# A Helical Minibinder Against a Bacterial HEPN Domain Protein

The starting design is a 76-residue, three-helix minibinder that lies against a bacterial HEPN domain-containing protein, mainly through its first two helices and the loop after each.

Target sequence: MSFNWKLYVDLSDELINHQRTPSLKDAYLRSAISRSYYGVFCIARDPLIYETVYDSKVESHKEVREHYNSAVTRKERQIGTKLSRLWAERKAADYDTDATFDDERARTAHKMAVDTINLLEELSTPKKK

Starting binder: MSLKEEIIKEAAKIAKEGAKVLEEMEDKGDYTKEFLELARVNRKMQAIIKNPKKFNEEKAVEALEEAIEIIEKILQ

The two are predicted to dock like this:
């Protein structure tokens, strides 16, 4: 059985809402943002690597963003915009020691991740005729 | 012309037609099974065009055949 990438987004919600160790607050919030991005990234990446005309099944973060940002359909381009915003937040959370994070910033990233997953599910679940 | 060059030429032709049909369906809000199938195969056409040195010829031919069938189904 394969790992459900939505669990990373669910974990983000837990990290925001159930901070059992107050001295770790910044780590909880940064981890929540990071998991929001990675959950969405993996869900967005999987269609590109499993139904590819290439021999390689690897797509980088940049390649995934570029695919959706340059896609023919508007729905895919909407996904690209949100994925790019989440990627930028993840870079801040993972690497910017001077960035400040609060509950709202982490929750905004989580909501955007949920919204992006909904758009991705719309691309895999046909609308009733 | 080589097989690889023919594959790229056909992929570009199909990608253009597919993009037109996808735009028309999206303008109507038609996110049906047919829309999703065409978007999926059009993605494969774009991959052939974008990286002509990287595609597997057998997979590309299969993708071309699939794309033609899907477009014909939609337009009938």
């Amino acid at each position: 059985m394969s790992f459900n990438w939505k669990l990373y987004v669910d974990l983000s919600d837990e990290l925001i809402n159930h901070q059992r160790t107050p001295s770790l607050k910044d780590a909880y919030l940064r981890s929540a943002i990071s998991r929001s991005y990675y959950g969405v990234f993996c869900i967005a990446r999987d269609p590109l690597i499993y139904e590819t005309v290439y021999d390689s099944k690897v797509e980088s973060h940049k390649e995934v963003r570029e695919h959706y940002n340059s896609a023919v359909t508007r729905k895919e381009r909407q996904i690209g915009t949100k994925l790019s915003r989440l990627w930028a937040e993840r870079k801040a959370a993972d690497y910017d020691t001077d960035a400040t994070f609060d509950d709202e910033r982490a929750r905004t990233a989580h909501k955007m991740a949920v919204d992006t997953i909904n758009l991705l599910e719309e691309l895999s679940t046909p609308k009733k005729k | 012309m080589s097989l690889k060059e023919e594959i790229i030429k056909e992929a570009a032709k199909i990608a253009k037609e597919g993009a037109k049909v996808l735009e028309e369906m999206e303008d109507k809000g038609d996110y049906t099974k047919e829309f999703l199938e065409l978007a999926r195969v059009n993605r494969k056409m774009q991959a052939i065009i974008k990286n002509p040195k990287k595609f597997n010829e057998e997979k590309a031919v299969e993708a071309l055949e699939e794309a033609i069938e899907i477009i014909e189904k939609i337009l009938q």

All structures and binding effects here come from computation, so they are plausible estimates and not measurements.

On the binder's first helix, Ala19, Leu22, Glu26 and Asp27 meet the target stretch from Val72 to Lys75. The second helix runs from the target's C-terminal segment, near Pro126, past target His67 and Glu51. The following loop, carrying binder Lys54, Phe55 and Asn56, settles against target Val53, Tyr54 and Asp55.

Each variant is compared with its parent, the best design so far. Residues belong to the binder unless assigned to the target.

## 1. Tyr31→Leu/Arg40→Lys

Swapping in Tyr31→Leu/Arg40→Lys is predicted to weaken binding. In the first loop, leucine keeps the backbone hydrogen bond to target Lys127 but gives up tyrosine's contact with target Lys75. Lys40 preserves the salt bridge to target Glu51, so the missing ring is a plausible, though unproven, cause.

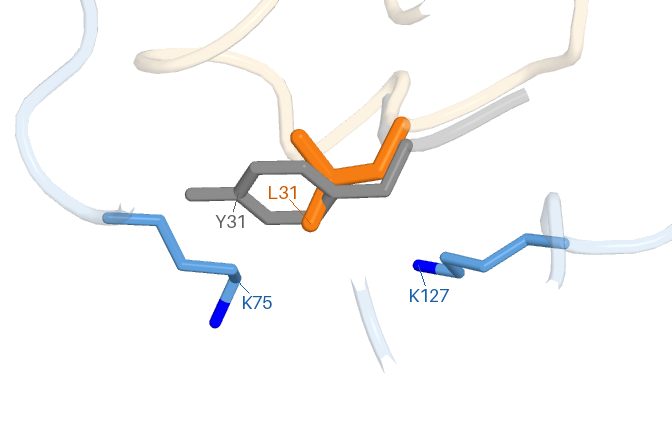
Tyr31→Leu beside target Lys75 and Lys127, with the old side chain gray, the new one orange and target residues blue. Throughout, dashed lines are the polar contacts of just the one model drawn; the discussion ignores those that don't recur across predictions.

## 2. Ala19→Phe/Lys33→Ile

Ala19→Phe/Lys33→Ile yields a binder expected to grip less firmly than the parent. Position 19 still rests on target Val72, and position 33, in the second helix, on target Pro126. The added hydrophobic surface finds no new partner, and the contacts leave the decline unexplained.

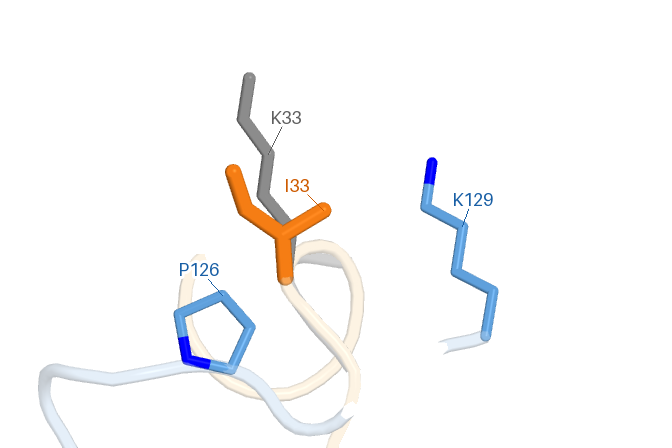
Lys33→Ile beside target Pro126 and Lys129.

## 3. Phe55→Gln

Relative to the parent, Phe55→Gln seems to disfavor the modelled complex. The phenyl ring lies against target Val53 and Tyr54, which polar glutamine only grazes, and Lys59 loses its hydrogen bond to the target backbone. Despite new contacts nearby, this loop position appears to need a nonpolar side chain.

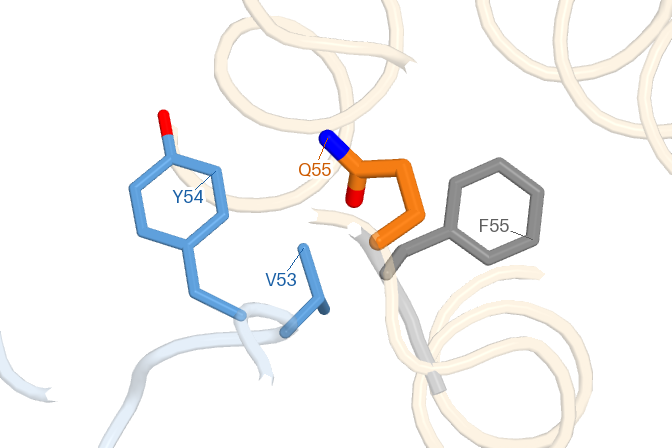
Phe55→Gln beside target Val53 and Tyr54.

## 4. Leu22→Tyr/Tyr31→Arg

With Leu22→Tyr/Tyr31→Arg, predicted binding moves sharply downward. In the parent, Leu22 covers target Val72 and Thr73, and Tyr31 touches target Lys75. The variant cannot be placed reliably, so crowding at position 22 and repulsion between arginine and that lysine remain conjectures.

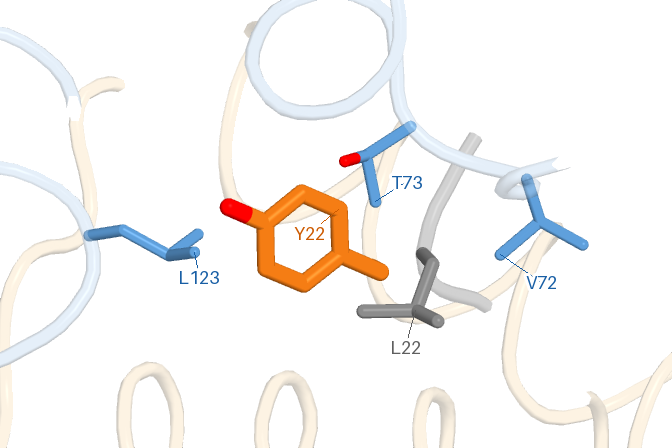
Leu22→Tyr with target Val72, Thr73 and Leu123.

## 5. Arg43→Glu/Phe55→Leu

Introducing Arg43→Glu/Phe55→Leu is expected to leave a weaker binder. Arg43, on the second helix, forms a salt bridge with target Glu76. Glutamate hydrogen-bonds to target His67 but replaces that bridge with neighboring negative charges. Leu55 keeps target Val53 and loses target Tyr54. Either mutation could contribute.

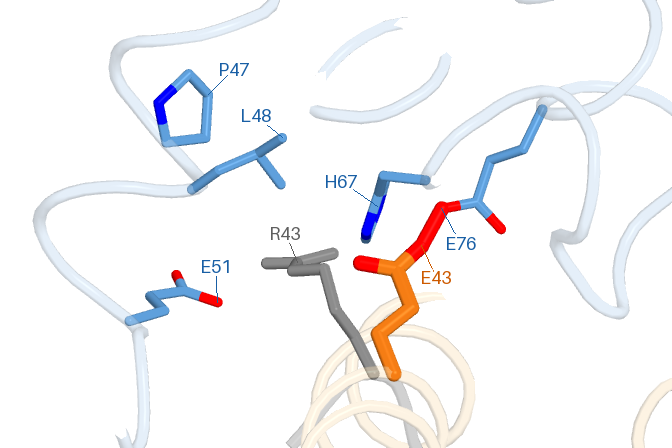
Arg43→Glu among target Glu51, His67 and Glu76.

## 6. Asn42→Gly/Ile71→Tyr

Asn42→Gly/Ile71→Tyr gives a binder predicted to hold about as firmly as the parent. Asn42, in the second helix, only brushes target Val72, and neither glycine there nor either residue at position 71, in the third, makes lasting contact. Both sites seem peripheral, and the parent stays.

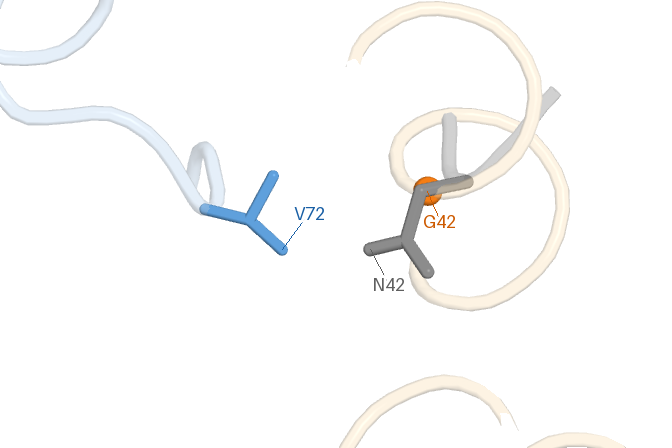
Asn42→Gly near target Val72.

## 7. Glu26→Arg/Glu34→Leu

Glu26→Arg/Glu34→Leu is computed to disfavor complex formation strongly. The parent's Glu26 hydrogen-bonds to the backbone of target Arg74 and Lys75, whereas Glu34 has no stable target partner. No dependable pose emerges, perhaps because arginine cannot accept those bonds and brings positive charge to a basic patch.

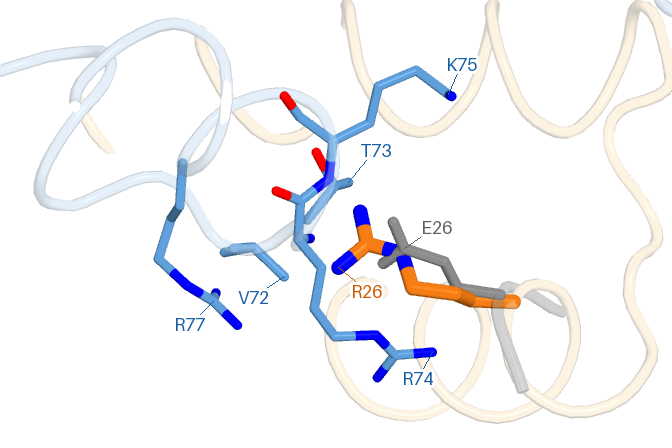
Glu26→Arg laid onto the parent's pose, with target Val72 through Lys75 and Arg77.

## 8. Glu26→Thr/Ala47→Val

For Glu26→Thr/Ala47→Val, predicted affinity falls steeply, and the binding geometry becomes uncertain. Threonine may be too short to reach the target backbone as glutamate does. Ala47 sits against target Tyr54, where β-branched valine could fit poorly or strain the second helix.

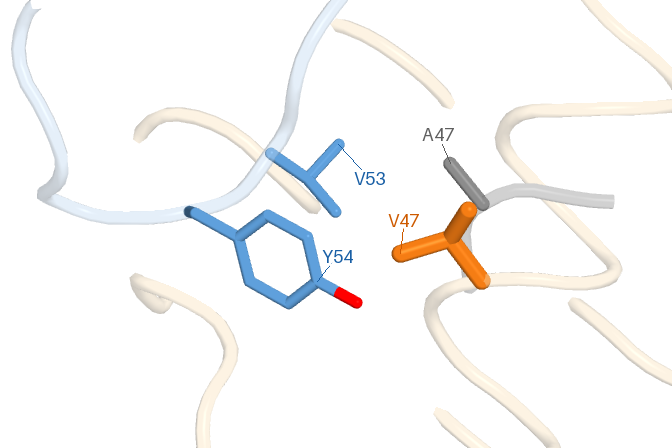
Ala47→Val with target Val53 and Tyr54.

## 9. Glu26→Asp/Ala47→Val

Swapping in Glu26→Asp/Ala47→Val is predicted to leave a far weaker binder, again without a trustworthy pose. Keeping a negative charge near target Arg74 is therefore insufficient in this pair. Suspicion falls on the shared valine, although aspartate's shorter reach may also matter.

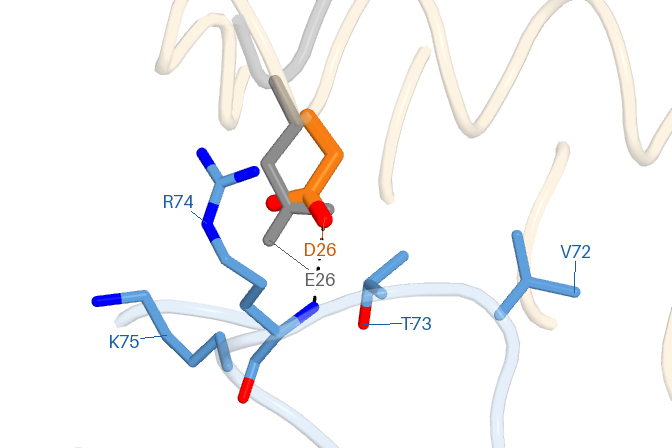
Glu26→Asp with target Val72 through Lys75.

## 10. Glu26→Gly/Asn56→Asp

Glu26→Gly/Asn56→Asp yields a much looser predicted grip. Glycine removes the carboxylate that engages the target backbone, while Asp56 puts an acid where asparagine hydrogen-bonds to target Asp55. Lost bonds and charge repulsion are both plausible, but there is no reliable structure to distinguish them.

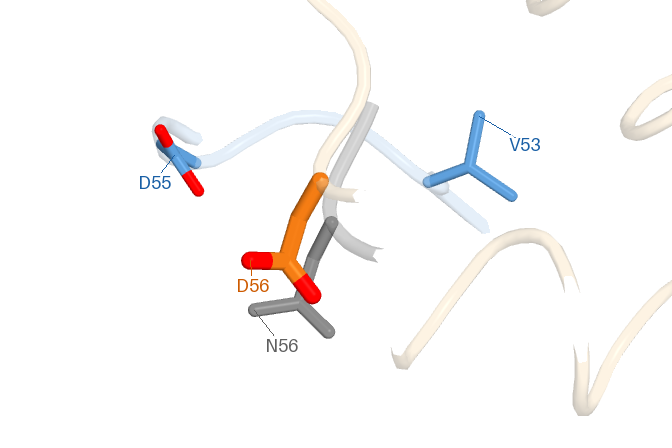
Asn56→Asp with target Val53 and Asp55.

## 11. Leu36→Ile/Lys54→Arg

Relative to the parent, Leu36→Ile/Lys54→Arg is predicted to favor complex formation. Ile36, in the second helix, covers target Leu123 through Pro126 just as leucine does. Arg54 retains lysine's contact with target Tyr54, and adds hydrogen bonds to the target's Ser56 and Val58 backbone and salt bridges to its Glu59 and Glu63.

The broad guanidinium group, able to serve several acceptors at once, is the likelier source of the gain, though neither mutation is tested alone. This variant becomes the parent.

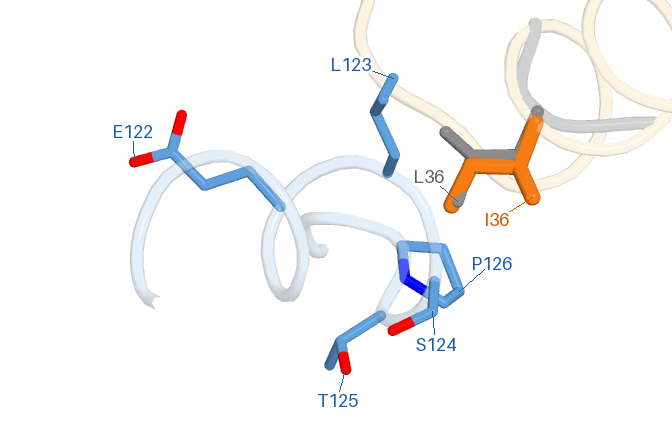
Leu36→Ile beside target Glu122 through Pro126.

## 12. Asn56→Thr/Lys59→Asn

Asn56→Thr/Lys59→Asn sends computed binding downward. Thr56 keeps the backbone pairing with target Val53 but loses the hydrogen bond to target Asp55. On the third helix, the shorter Asn59 no longer bonds to the backbone of target Tyr54. These polar losses may account for the decline.

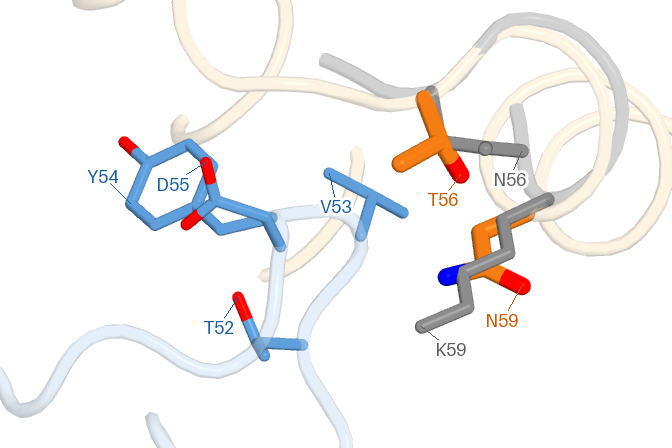
Asn56→Thr/Lys59→Asn beside target Thr52 through Asp55.

## 13. Glu26→Asp/Phe35→His

Introducing Glu26→Asp/Phe35→His is expected to weaken binding. Aspartate gains a salt bridge to target Arg74 but misses the backbone of target Lys75. In the second helix, histidine loses phenylalanine's packing against target Thr73. Since a pose survives with Asp26, valine probably contributed to the larger drop in variant 9, although the parents differ.

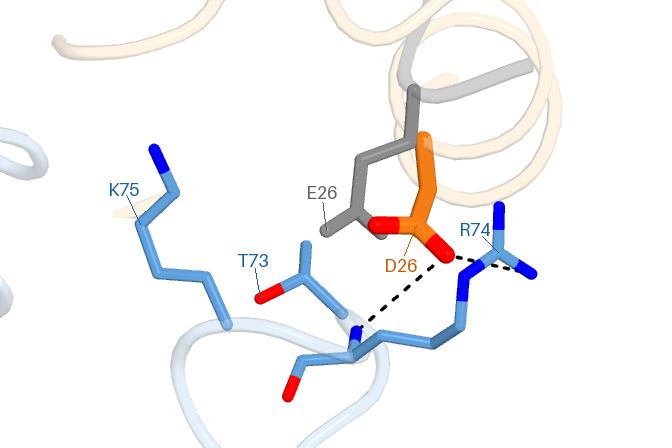
Glu26→Asp beside target Thr73, Arg74 and Lys75.

## 14. Leu22→Trp

Leu22→Trp produces a binder modelled to grip far less firmly. Leucine fits against target Thr73, whereas tryptophan leaves no convincing docked arrangement. Together with the earlier tyrosine, this single mutation suggests too little room for a large aromatic ring.

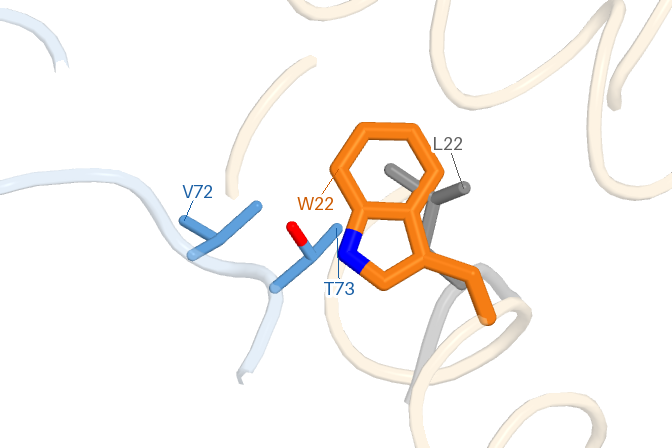
Leu22→Trp with target Val72 and Thr73.

## 15. Ala47→Met

Ala47→Met appears to favor the computed complex. Alanine reaches only target Tyr54. Methionine keeps that contact and its backbone hydrogen bond while extending to target Leu48, Thr52 and Val53. A flexible, unbranched chain seems to fill space here, which suggests that any difficulty with valine lies in shape more than size. Met47 is carried forward.

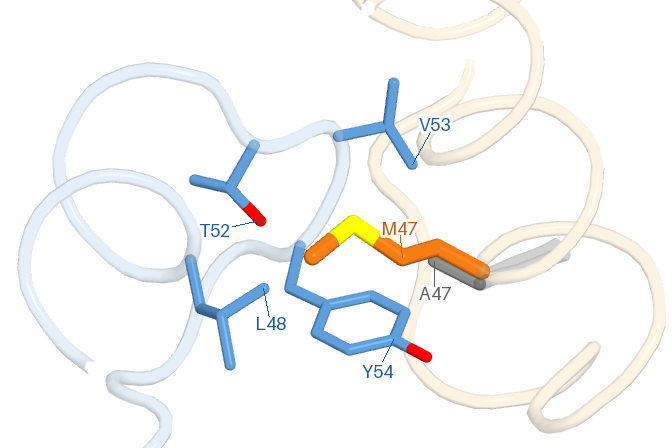
Ala47→Met among target Leu48, Thr52, Val53 and Tyr54.

## 16. Glu26→Arg/Arg54→Tyr

With Glu26→Arg/Arg54→Tyr, expected binding drops sharply, and the binder's placement is unresolved. Arg26 reverses the charge facing target Arg74, and tyrosine cannot reproduce Arg54's salt bridge to target Glu63. Polar anchors at both ends of the interface are probably lost together.

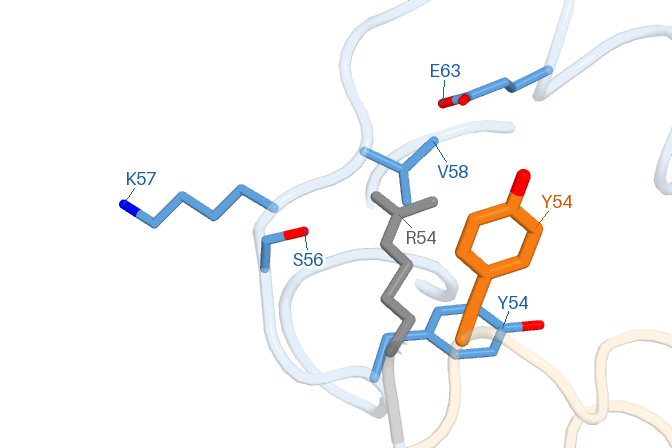
Arg54→Tyr with target Tyr54, Ser56, Lys57, Val58 and Glu63.

## 17. Ala39→Leu/Phe55→Ile

Swapping in Ala39→Leu/Phe55→Ile is predicted to make a stronger binder. Ala39, on the second helix, scarcely reaches target Thr73, while leucine packs against target Glu76 and Leu123. Position 55 stays nonpolar and shifts from target Val53 to Tyr54, and Lys50 gains a salt bridge to target Glu66. Fuller packing may explain the gain, but the mutations' shares are unknown. Both are retained.

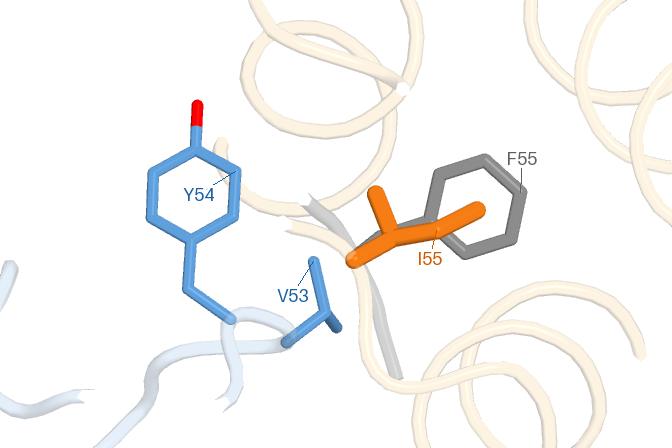
Phe55→Ile beside target Val53 and Tyr54.

## 18. Glu26→Arg/Leu39→Met

Glu26→Arg/Leu39→Met yields a binder predicted to hold much less firmly. The pose shifts: Arg26 pairs with target Glu121, Met39 moves to target Leu120, Glu121 and Ser124, and the first helix loses contacts with target Val72 and Arg74. Charge reversal plausibly drives the move, though methionine may contribute.

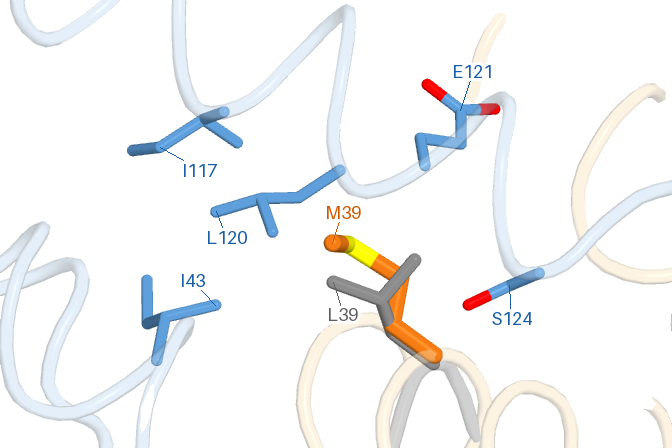
Leu39→Met with the parent laid onto the new pose, near target Leu120, Glu121 and Ser124.

## What the target asks of a binder

The best design is variant 17, which carries Leu36→Ile/Ala39→Leu/Ala47→Met/Lys54→Arg/Phe55→Ile and is predicted to bind far better than the start, with a confidently modelled interface.

Final binder: MSLKEEIIKEAAKIAKEGAKVLEEMEDKGDYTKEFIELLRVNRKMQMIIKNPKRINEEKAVEALEEAIEIIEKILQ

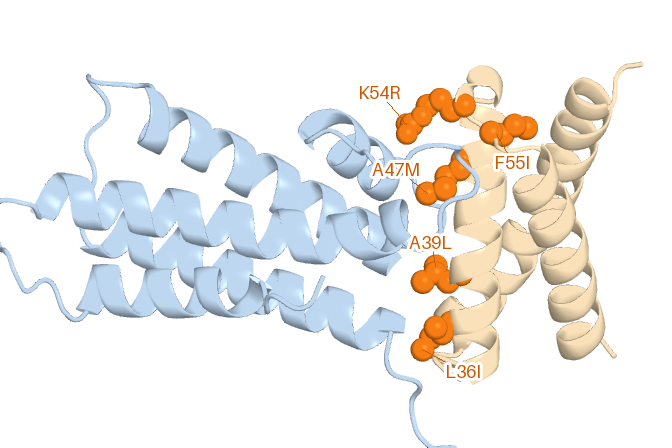
The final complex, with the target pale blue, the binder pale orange and side chains that differ from the start as orange spheres.

The predictions favor nonpolar packing between two polar anchors. At one end, Glu26 engages the backbone of target Arg74 and Lys75. At the other, Arg54 meets target Glu59 and Glu63, with Asn56 bonding to the target loop nearby. Between them, the preferred design places long, flexible Met47 against target Leu48 and Val53, Leu39 and Ile36 against target Leu123, Phe35 against target Thr73, and a hydrophobic residue at 55 against target Tyr54.

The clearest things to avoid are a bulky aromatic at 22 and polar glutamine at 55. Paired mutations also argue, less directly, against β-branching at 47, acids at 43 or 56 beside target carboxylates, and replacing Glu26, especially with a positive charge.